Binder design review: a bacterial GIY-YIG nuclease family protein

The target is a GIY-YIG nuclease family protein from bacteria.

Target sequence: MSTQVKIGDRTFSCVKLSEANFKDIAAVYVILCVEKGGSWTVLDVGQSGEVGTRINSHDRQSCWESNCTNKNIWVCVYPMPSSQYSKDDRTQFESFLRKKYNPPCGER

Starting binder: MSELEKIQEFVERGFEIIRRFMGEEEAERIREIYNQGSLEDLYDYLKRNGLLPDDEEFRREFEELIEELRKYFQ

Predicted structure:
Amino acid sequence: MSTQVKIGDRTFSCVKLSEANFKDIAAVYVILCVEKGGSWTVLDVGQSGEVGTRINSHDRQSCWESNCTNKNIWVCVYPMPSSQYSKDDRTQFESFLRKKYNPPCGER
Amino acid sequence: MSELEKIQEFVERGFEIIRRFMGEEEAERIREIYNQGSLEDLYDYLKRNGLLPDDEEFRREFEELIEELRKYFQ
Repeated sequence: MSTQVKIGDRTFSCVKLSEANFKDIAAVYVILCVEKGGSWTVLDVGQSGEVGTRINSHDRQSCWESNCTNKNIWVCVYPMPSSQYSKDDRTQFESFLRKKYNPPCGER
Repeated sequence: MSELEKIQEFVERGFEIIRRFMGEEEAERIREIYNQGSLEDLYDYLKRNGLLPDDEEFRREFEELIEELRKYFQ
């Protein structure tokens, strides 16, 4: 059901966008395009206190689809619960990943 | 097994080869700076940065793994 992927220095839990049904937890998320030749690229990085609601908002889905022509789009989530992490911690990690991958979608 | 699971399996097998020939410390350094989900890009990274061991067996094992990936994703 979910797939474990190393993104940056952390392990994310990933599912296909079409099958995504995340609970509303605090997390950093990464949107991947899985390429036919056996690779993945990063389309977007974000953070949310309610990641399920954020992913279902569809705000950036048109950008993801434009940048992933085979439409094999996956959502990867790294939980950062408020008992352990502040919003600043999530924002710092989001910023680190955006600098590392320079995704085509989302705000800087 | 999903496509993404298989990609991750191949990348981790590539890092296993790196660890065996170059040591765990160097493998972790490479993992920290490697920023793509592609076994072929990992091999190209090693070549471009002069990290490829002068070892025919390393090259053979890594290239066989890439060929296996290509066959799987044909």

All structures and binding outcomes described here are computed predictions, and none has been measured.

The first candidate makes two replacements in the binder, N35→W and L69→H. N35, in a loop, rests against target K100, while L69, in helix 4, only grazes target G37 and G38. Predicted binding moves upward from the starting design, and this candidate becomes the baseline. W35 makes a backbone hydrogen bond to target Y101, and H69 lies against target G38 and hydrogen bonds to its backbone. Binder Y34 now reaches target I7, and binder E32 sits against the like-charged target D9. Histidine offers the exposed backbone of a glycine loop a polar partner that leucine cannot, which may help, but neither replacement is tested alone.

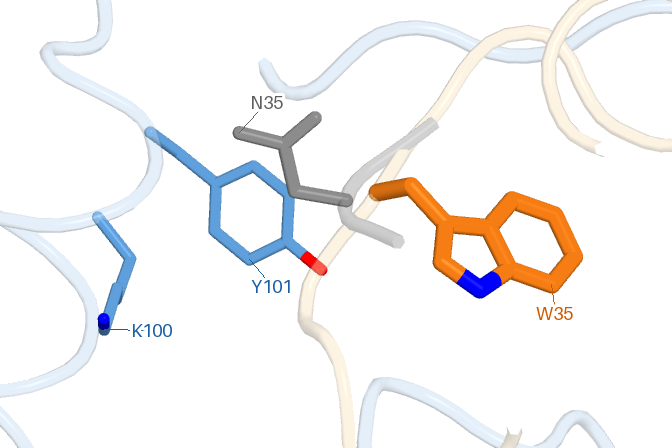
N35→W beside target K100 and Y101, with the old side chain in gray, the new one in orange and target residues in blue. The close-ups each come from a single predicted structure, whose polar contacts are dashed; the text counts only contacts that most of the models share.

The next candidate pairs E32→Y with W35→N. In the baseline, E32 in helix 2 touches target D9, and W35 has its backbone hydrogen bond to target Y101. The pair is predicted to destabilize binding and is not kept. Y32 meets target F96 and makes a backbone hydrogen bond to K100, while N35 bonds to the backbone of target K100 and touches K100 and Y101. Binder Y34 gains a backbone hydrogen bond to K100 but loses target I7, G8 and F96. That lost packing may outweigh the new contacts.

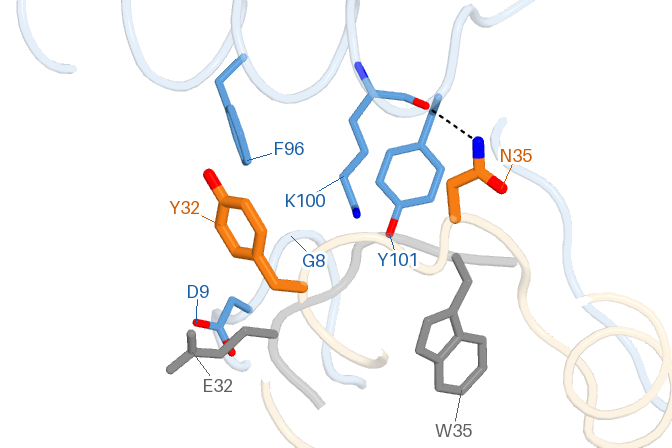
E32→Y and W35→N with target G8, D9, F96, K100 and Y101.

Another candidate combines L4→D, Q36→I and S38→M. L4, in helix 1, sits among target V5, C14, L32, W40 and W74. In the binder's loop, Q36 touches target W40, T41 and Y101 and hydrogen bonds to the backbone of V42, and S38 touches target S39. After these replacements, the binder is expected to show a large loss in affinity, so the baseline stays. No reliable bound arrangement emerges. Burying aspartate in a hydrophobic pocket is a likely cost, though the loop replacements may contribute.

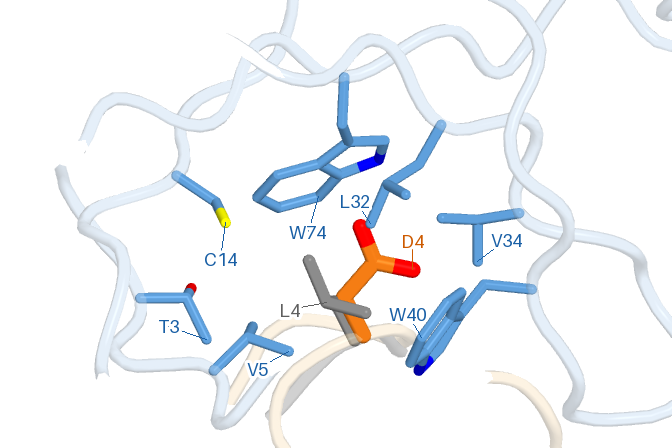
L4→D laid onto the earlier design's pose, among target T3, V5, C14, L32, V34, W40 and W74.

E3→D, L4→K and E32→D come next. E3, in helix 1, hydrogen bonds to target N72, L4 fills the hydrophobic pocket, and E32 lies against target D9. Next to the baseline, this candidate is predicted to bind far worse, and it is dropped. Its position on the target is too uncertain to assign contacts. The pocket probably suits a positive charge no better than a negative one, although shortening the two acidic side chains could also matter.

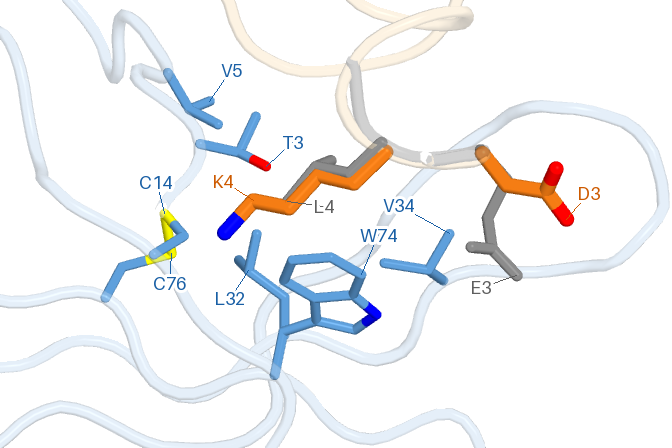
L4→K and E3→D laid onto the earlier design's pose, with target T3, V5, C14, L32, V34, W74 and C76.

The following candidate carries E16→D and W35→N. E16, in helix 1, has no lasting contact with the target, and W35 makes the backbone hydrogen bond to target Y101. Modelled binding moves downward, leaving the baseline unchanged. N35 again bonds to the backbone of target K100 and touches K100 and Y101. Binder E32 trades its packing against target D9 for a backbone hydrogen bond to K100, and binder Y34 loses target I7 and G8. Both candidates that remove W35 while keeping Y34 disturb the tyrosine's packing, which suggests that these neighbours depend on each other.

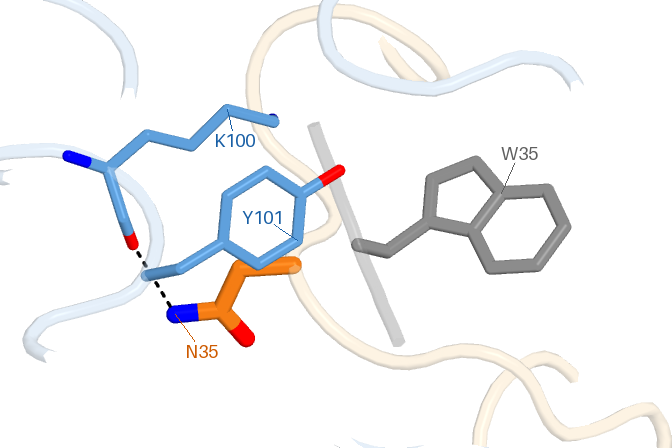
W35→N beside target K100 and Y101.

Y34→F, W35→N and D41→S are then made together. Y34, in the loop, touches target I7, G8, F96, L97, K100 and Y101 and hydrogen bonds to D9. W35 bonds to target Y101, and D41, in helix 3, has no persistent target contact. The computed effect is stabilizing for binding, and all three enter the baseline. F34 makes a backbone hydrogen bond to target K100 in place of the tyrosine's contacts. N35 bonds to the K100 backbone and touches K100 and Y101, and binder E32 exchanges its packing against D9 for a backbone hydrogen bond to K100. Without the hydroxyl that ties it to D9, the loop may settle more readily around K100, but the share of each replacement is unknown.

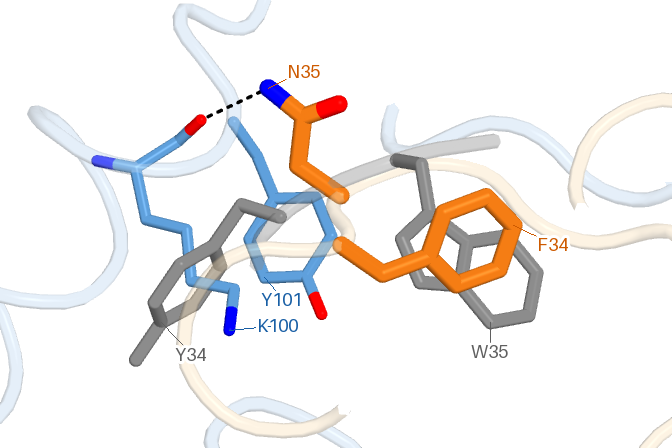
Y34→F and W35→N with target K100 and Y101, the old binder laid onto the new pose.

The next replacements are V11→G and R31→E. V11, in helix 1, makes no consistent contact with the target, and R31, in helix 2, lies near the like-charged target K6. The binder is expected to lose a great deal of affinity, and neither is kept. No dependable pose is found. Reversing the charge near K6 looks attractive on paper, but glycine may weaken helix 1, or the glutamate may be repelled by target D9. This candidate cannot separate those explanations.

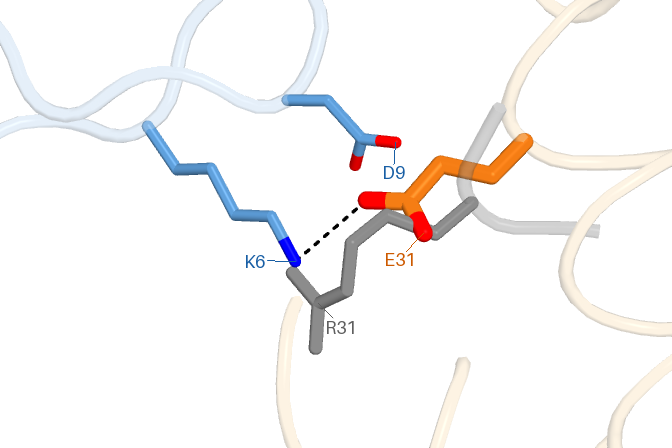
R31→E with target K6 and D9.

Another candidate joins L4→F, R31→F and E32→N. In this baseline, L4 contacts target T3, V5, C14, L32, V34, W40 and W74. R31 is near target K6, and E32 is near target D9, with a backbone hydrogen bond to K100. Compared with the baseline, the candidate is modelled as binding far worse and is set aside, with no clear placement on the target. Phenylalanine is hydrophobic but may be too bulky for the pocket, and the two helix 2 replacements may add costs of their own.

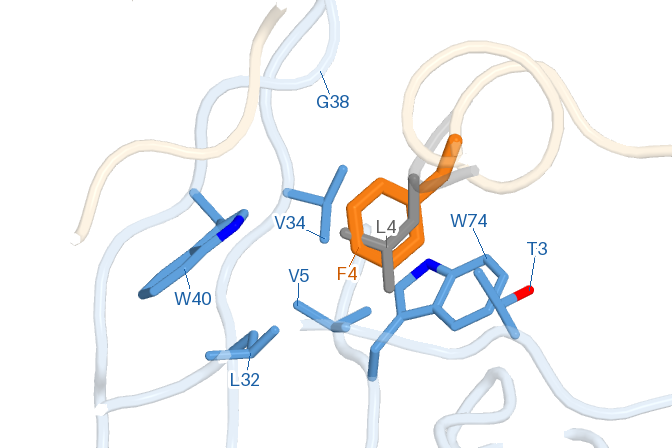
L4→F among target T3, V5, L32, V34, G38, W40 and W74.

I33→L and G37→L follow. I33, in helix 2, only brushes target K100, while the binder's loop residue G37 forms a backbone-to-backbone hydrogen bond with target W40. Predicted binding falls steeply, and the baseline holds. The complex has no trustworthy pose. Glycine probably allows the close approach or backbone shape that this bond needs, which leucine could obstruct, though an effect of I33→L is not excluded.

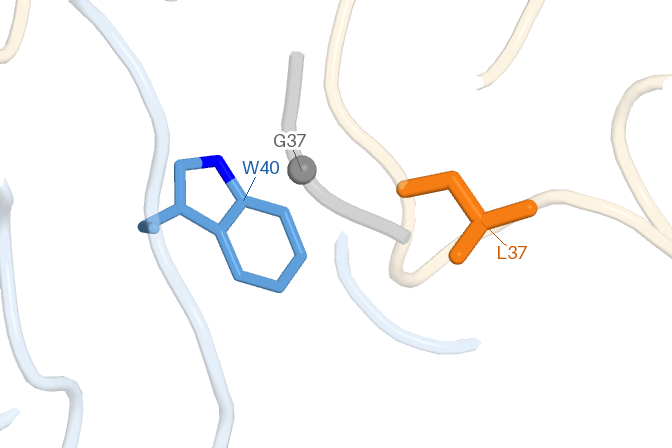
Binder G37→L laid onto the earlier design's pose, beside target W40.

F73→H is tried alone. F73, in helix 4, lies against target G37 and G38. The replacement is predicted to be strongly destabilizing for binding and is not adopted. H73 still touches the same glycines, but binder H69 loses the hydrogen bond it makes in this baseline to the backbone of target G37. The larger, nonpolar phenyl ring may cover the glycine loop better and help hold H69 in place, although the contact change is modest for so large an effect.

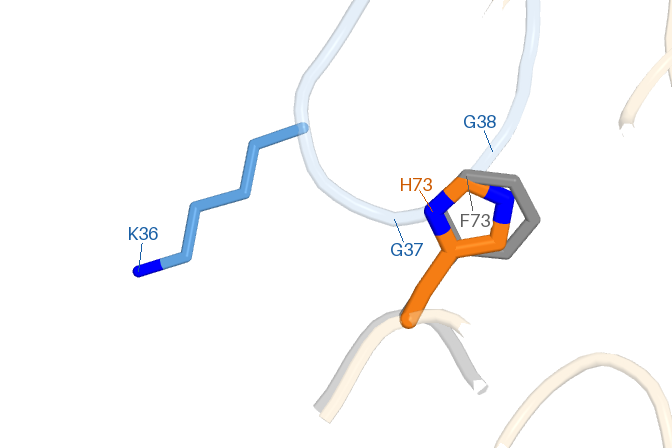
F73→H with target K36, G37 and G38.

S38→A is also a single replacement, at the binder loop position that touches target S39. With it, the binder is expected to show a loss in affinity relative to the baseline, so serine stays. A38 still touches S39, while binder H69 again loses its bond to the backbone of target G37. The serine hydroxyl may help set the local geometry, but the contacts do not show how.

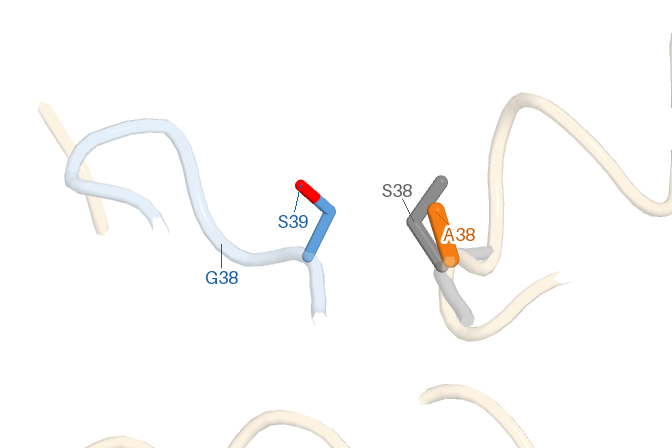
Binder S38→A beside target G38 and S39.

L4→A changes only the leucine in the target pocket lined by T3, V5, C14, L32, V34, W40 and W74. Next to the baseline, this candidate is predicted to bind far worse, and it is discarded. It has no well-defined bound position. Here the loss can be assigned to position 4 itself. Alanine adds no charge and suits a helix, so the likely cause is that a methyl group leaves most of the pocket empty.

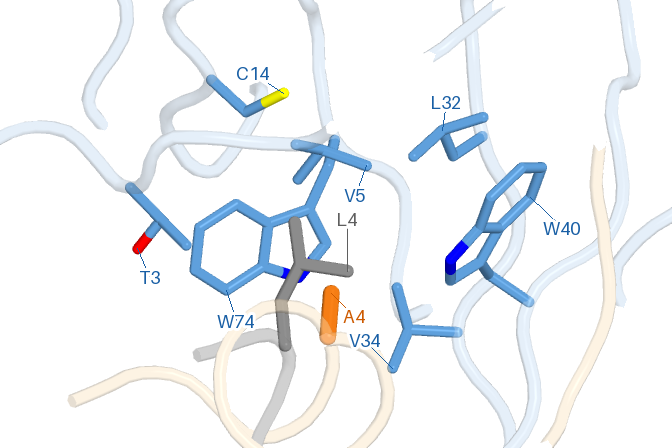
L4→A laid onto the earlier design's pose, among target T3, V5, C14, L32, V34, W40 and W74.

The next candidate has I7→F and S38→I. Binder I7, in helix 1, rests against target G38 and S39, and binder S38 also touches S39. Computed binding moves sharply downward, and the baseline is retained. The pose is too uncertain to describe new contacts. Both replacements add bulk against the same short target loop, so crowding is a plausible cause, from either or both.

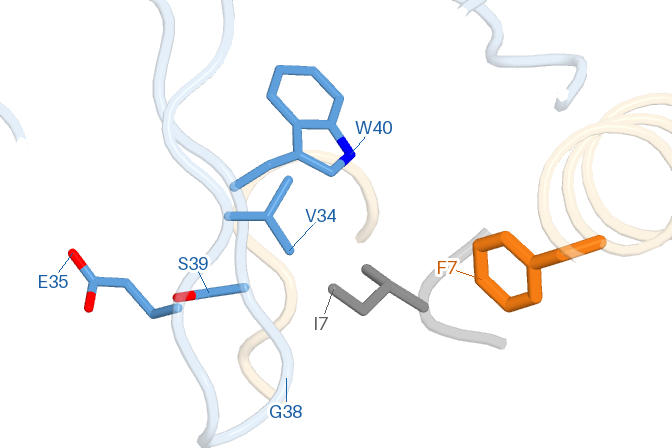
Binder I7→F laid onto the earlier design's pose, with target V34, E35, G38, S39 and W40.

Q8→Y, N35→W and F73→D alter three parts of the interface. Q8, in helix 1, touches target V5, N35 touches target K100 and Y101 and bonds to the K100 backbone, and F73 covers target G37 and G38. The set is predicted to destabilize binding severely and is not carried forward. No reliable complex is obtained. Given the result with histidine at 73, replacing the ring with a small charged group is a reasonable suspect, but the other two replacements cannot be cleared.

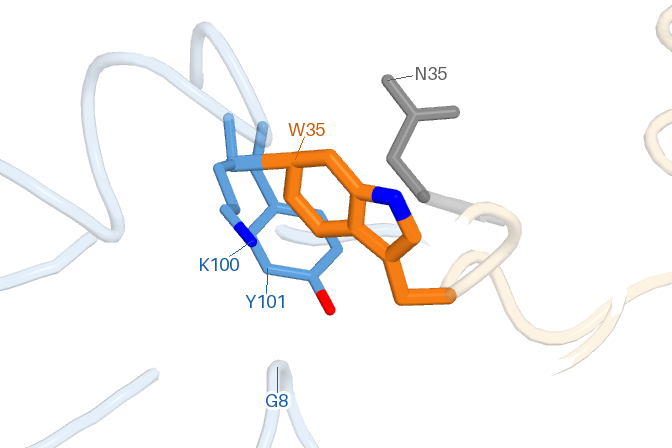
N35→W with target G8, K100 and Y101.

I33→E replaces the helix 2 residue that makes only glancing contact with target K100. After it, the binder is expected to show a gain in affinity, and this candidate becomes the baseline. E33 hardly touches K100 either, so direct contacts do not explain the gain. Glutamate may attract the lysine from a distance, or suit a partly exposed position better than isoleucine.

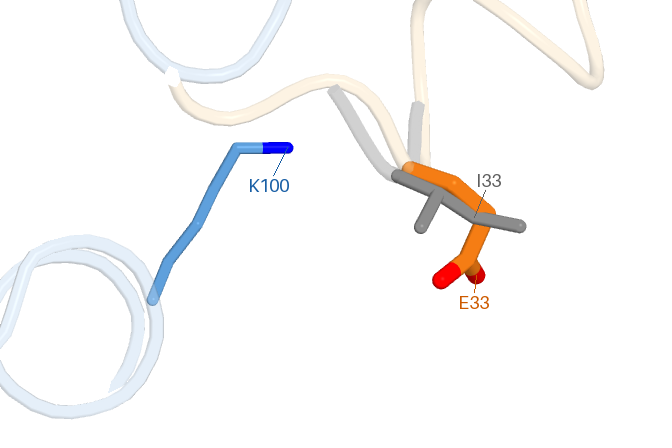
I33→E beside target K100.

E32→Y is now combined with E40→V and Y45→F. E32 sits near the like-charged target D9 and makes a backbone hydrogen bond to K100, while E40 and Y45, in helix 3, have no sustained target contact. Against the baseline, this candidate is predicted to bind better, and all three replacements are kept. Y32 retains the backbone bond and lies against target F96, though binder N35 loses contact with target Y101. Exchanging charge repulsion for aromatic packing may help. However, E32→Y also appears in an earlier candidate that fares worse, so either its surroundings matter or the helix 3 replacements supply the gain.

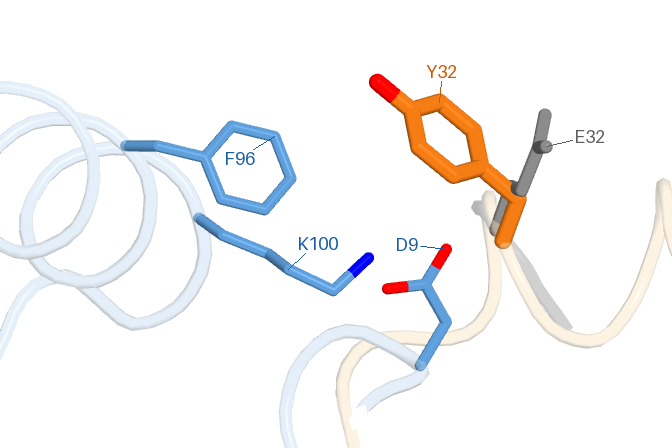
E32→Y with target D9, F96 and K100.

Another candidate brings together L4→F, I7→Y and N35→E. L4 occupies the pocket by target W40 and W74, I7 touches target G38 and S39, and N35 rests against target K100. Predicted binding drops far below the baseline, which stands. No convincing pose emerges. Aromatic residues at binder positions 4 and 7 each accompany a large loss earlier, consistent with limited room along helix 1, though N35→E may also contribute.

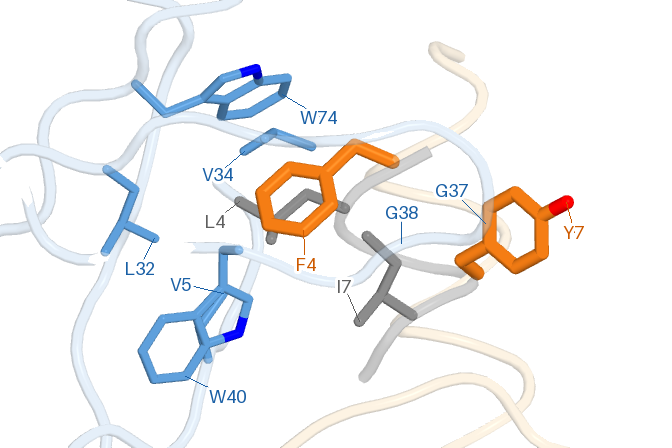
L4→F and I7→Y with target V5, L32, V34, G37, G38, W40 and W74.

The best design overall carries E32→Y, I33→E, Y34→F, E40→V, D41→S, Y45→F and L69→H, with position 35 back at asparagine. It is predicted to bind far better than the starting design, and its interface is modelled with confidence.

Final binder: MSELEKIQEFVERGFEIIRRFMGEEEAERIRYEFNQGSLVSLYDFLKRNGLLPDDEEFRREFEELIEEHRKYFQ

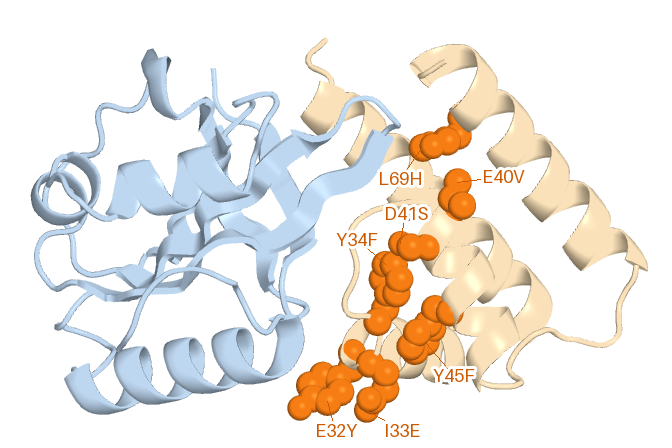
The whole final complex, with the target in pale blue, the binder in pale orange and side chains that differ from the start as orange spheres.

The predictions favor a medium-sized aliphatic anchor, leucine at binder position 4, in the hydrophobic pocket formed by the target's strands. Alanine there is enough to cause a large predicted loss, and every candidate with a charged or aromatic residue there also fares badly, though always alongside other replacements. Around the target loop from G37 to S39, the favored binder residues are phenylalanine at 73 and serine at 38, each supported by a single replacement, along with isoleucine at 7 and a hydrogen-bonding histidine at 69. Glycine is favored at binder position 37, where the backbone pairs with target W40.

Against the target helix bearing F96 and K100, the predictions favor tyrosine at binder position 32, glutamate at 33, and phenylalanine at 34 together with asparagine at 35. Of these, only the glutamate is isolated as a gain. They argue against shrinking, charging or enlarging the anchor, adding bulk at binder positions 7, 37 or 38, and putting a polar side chain at 73.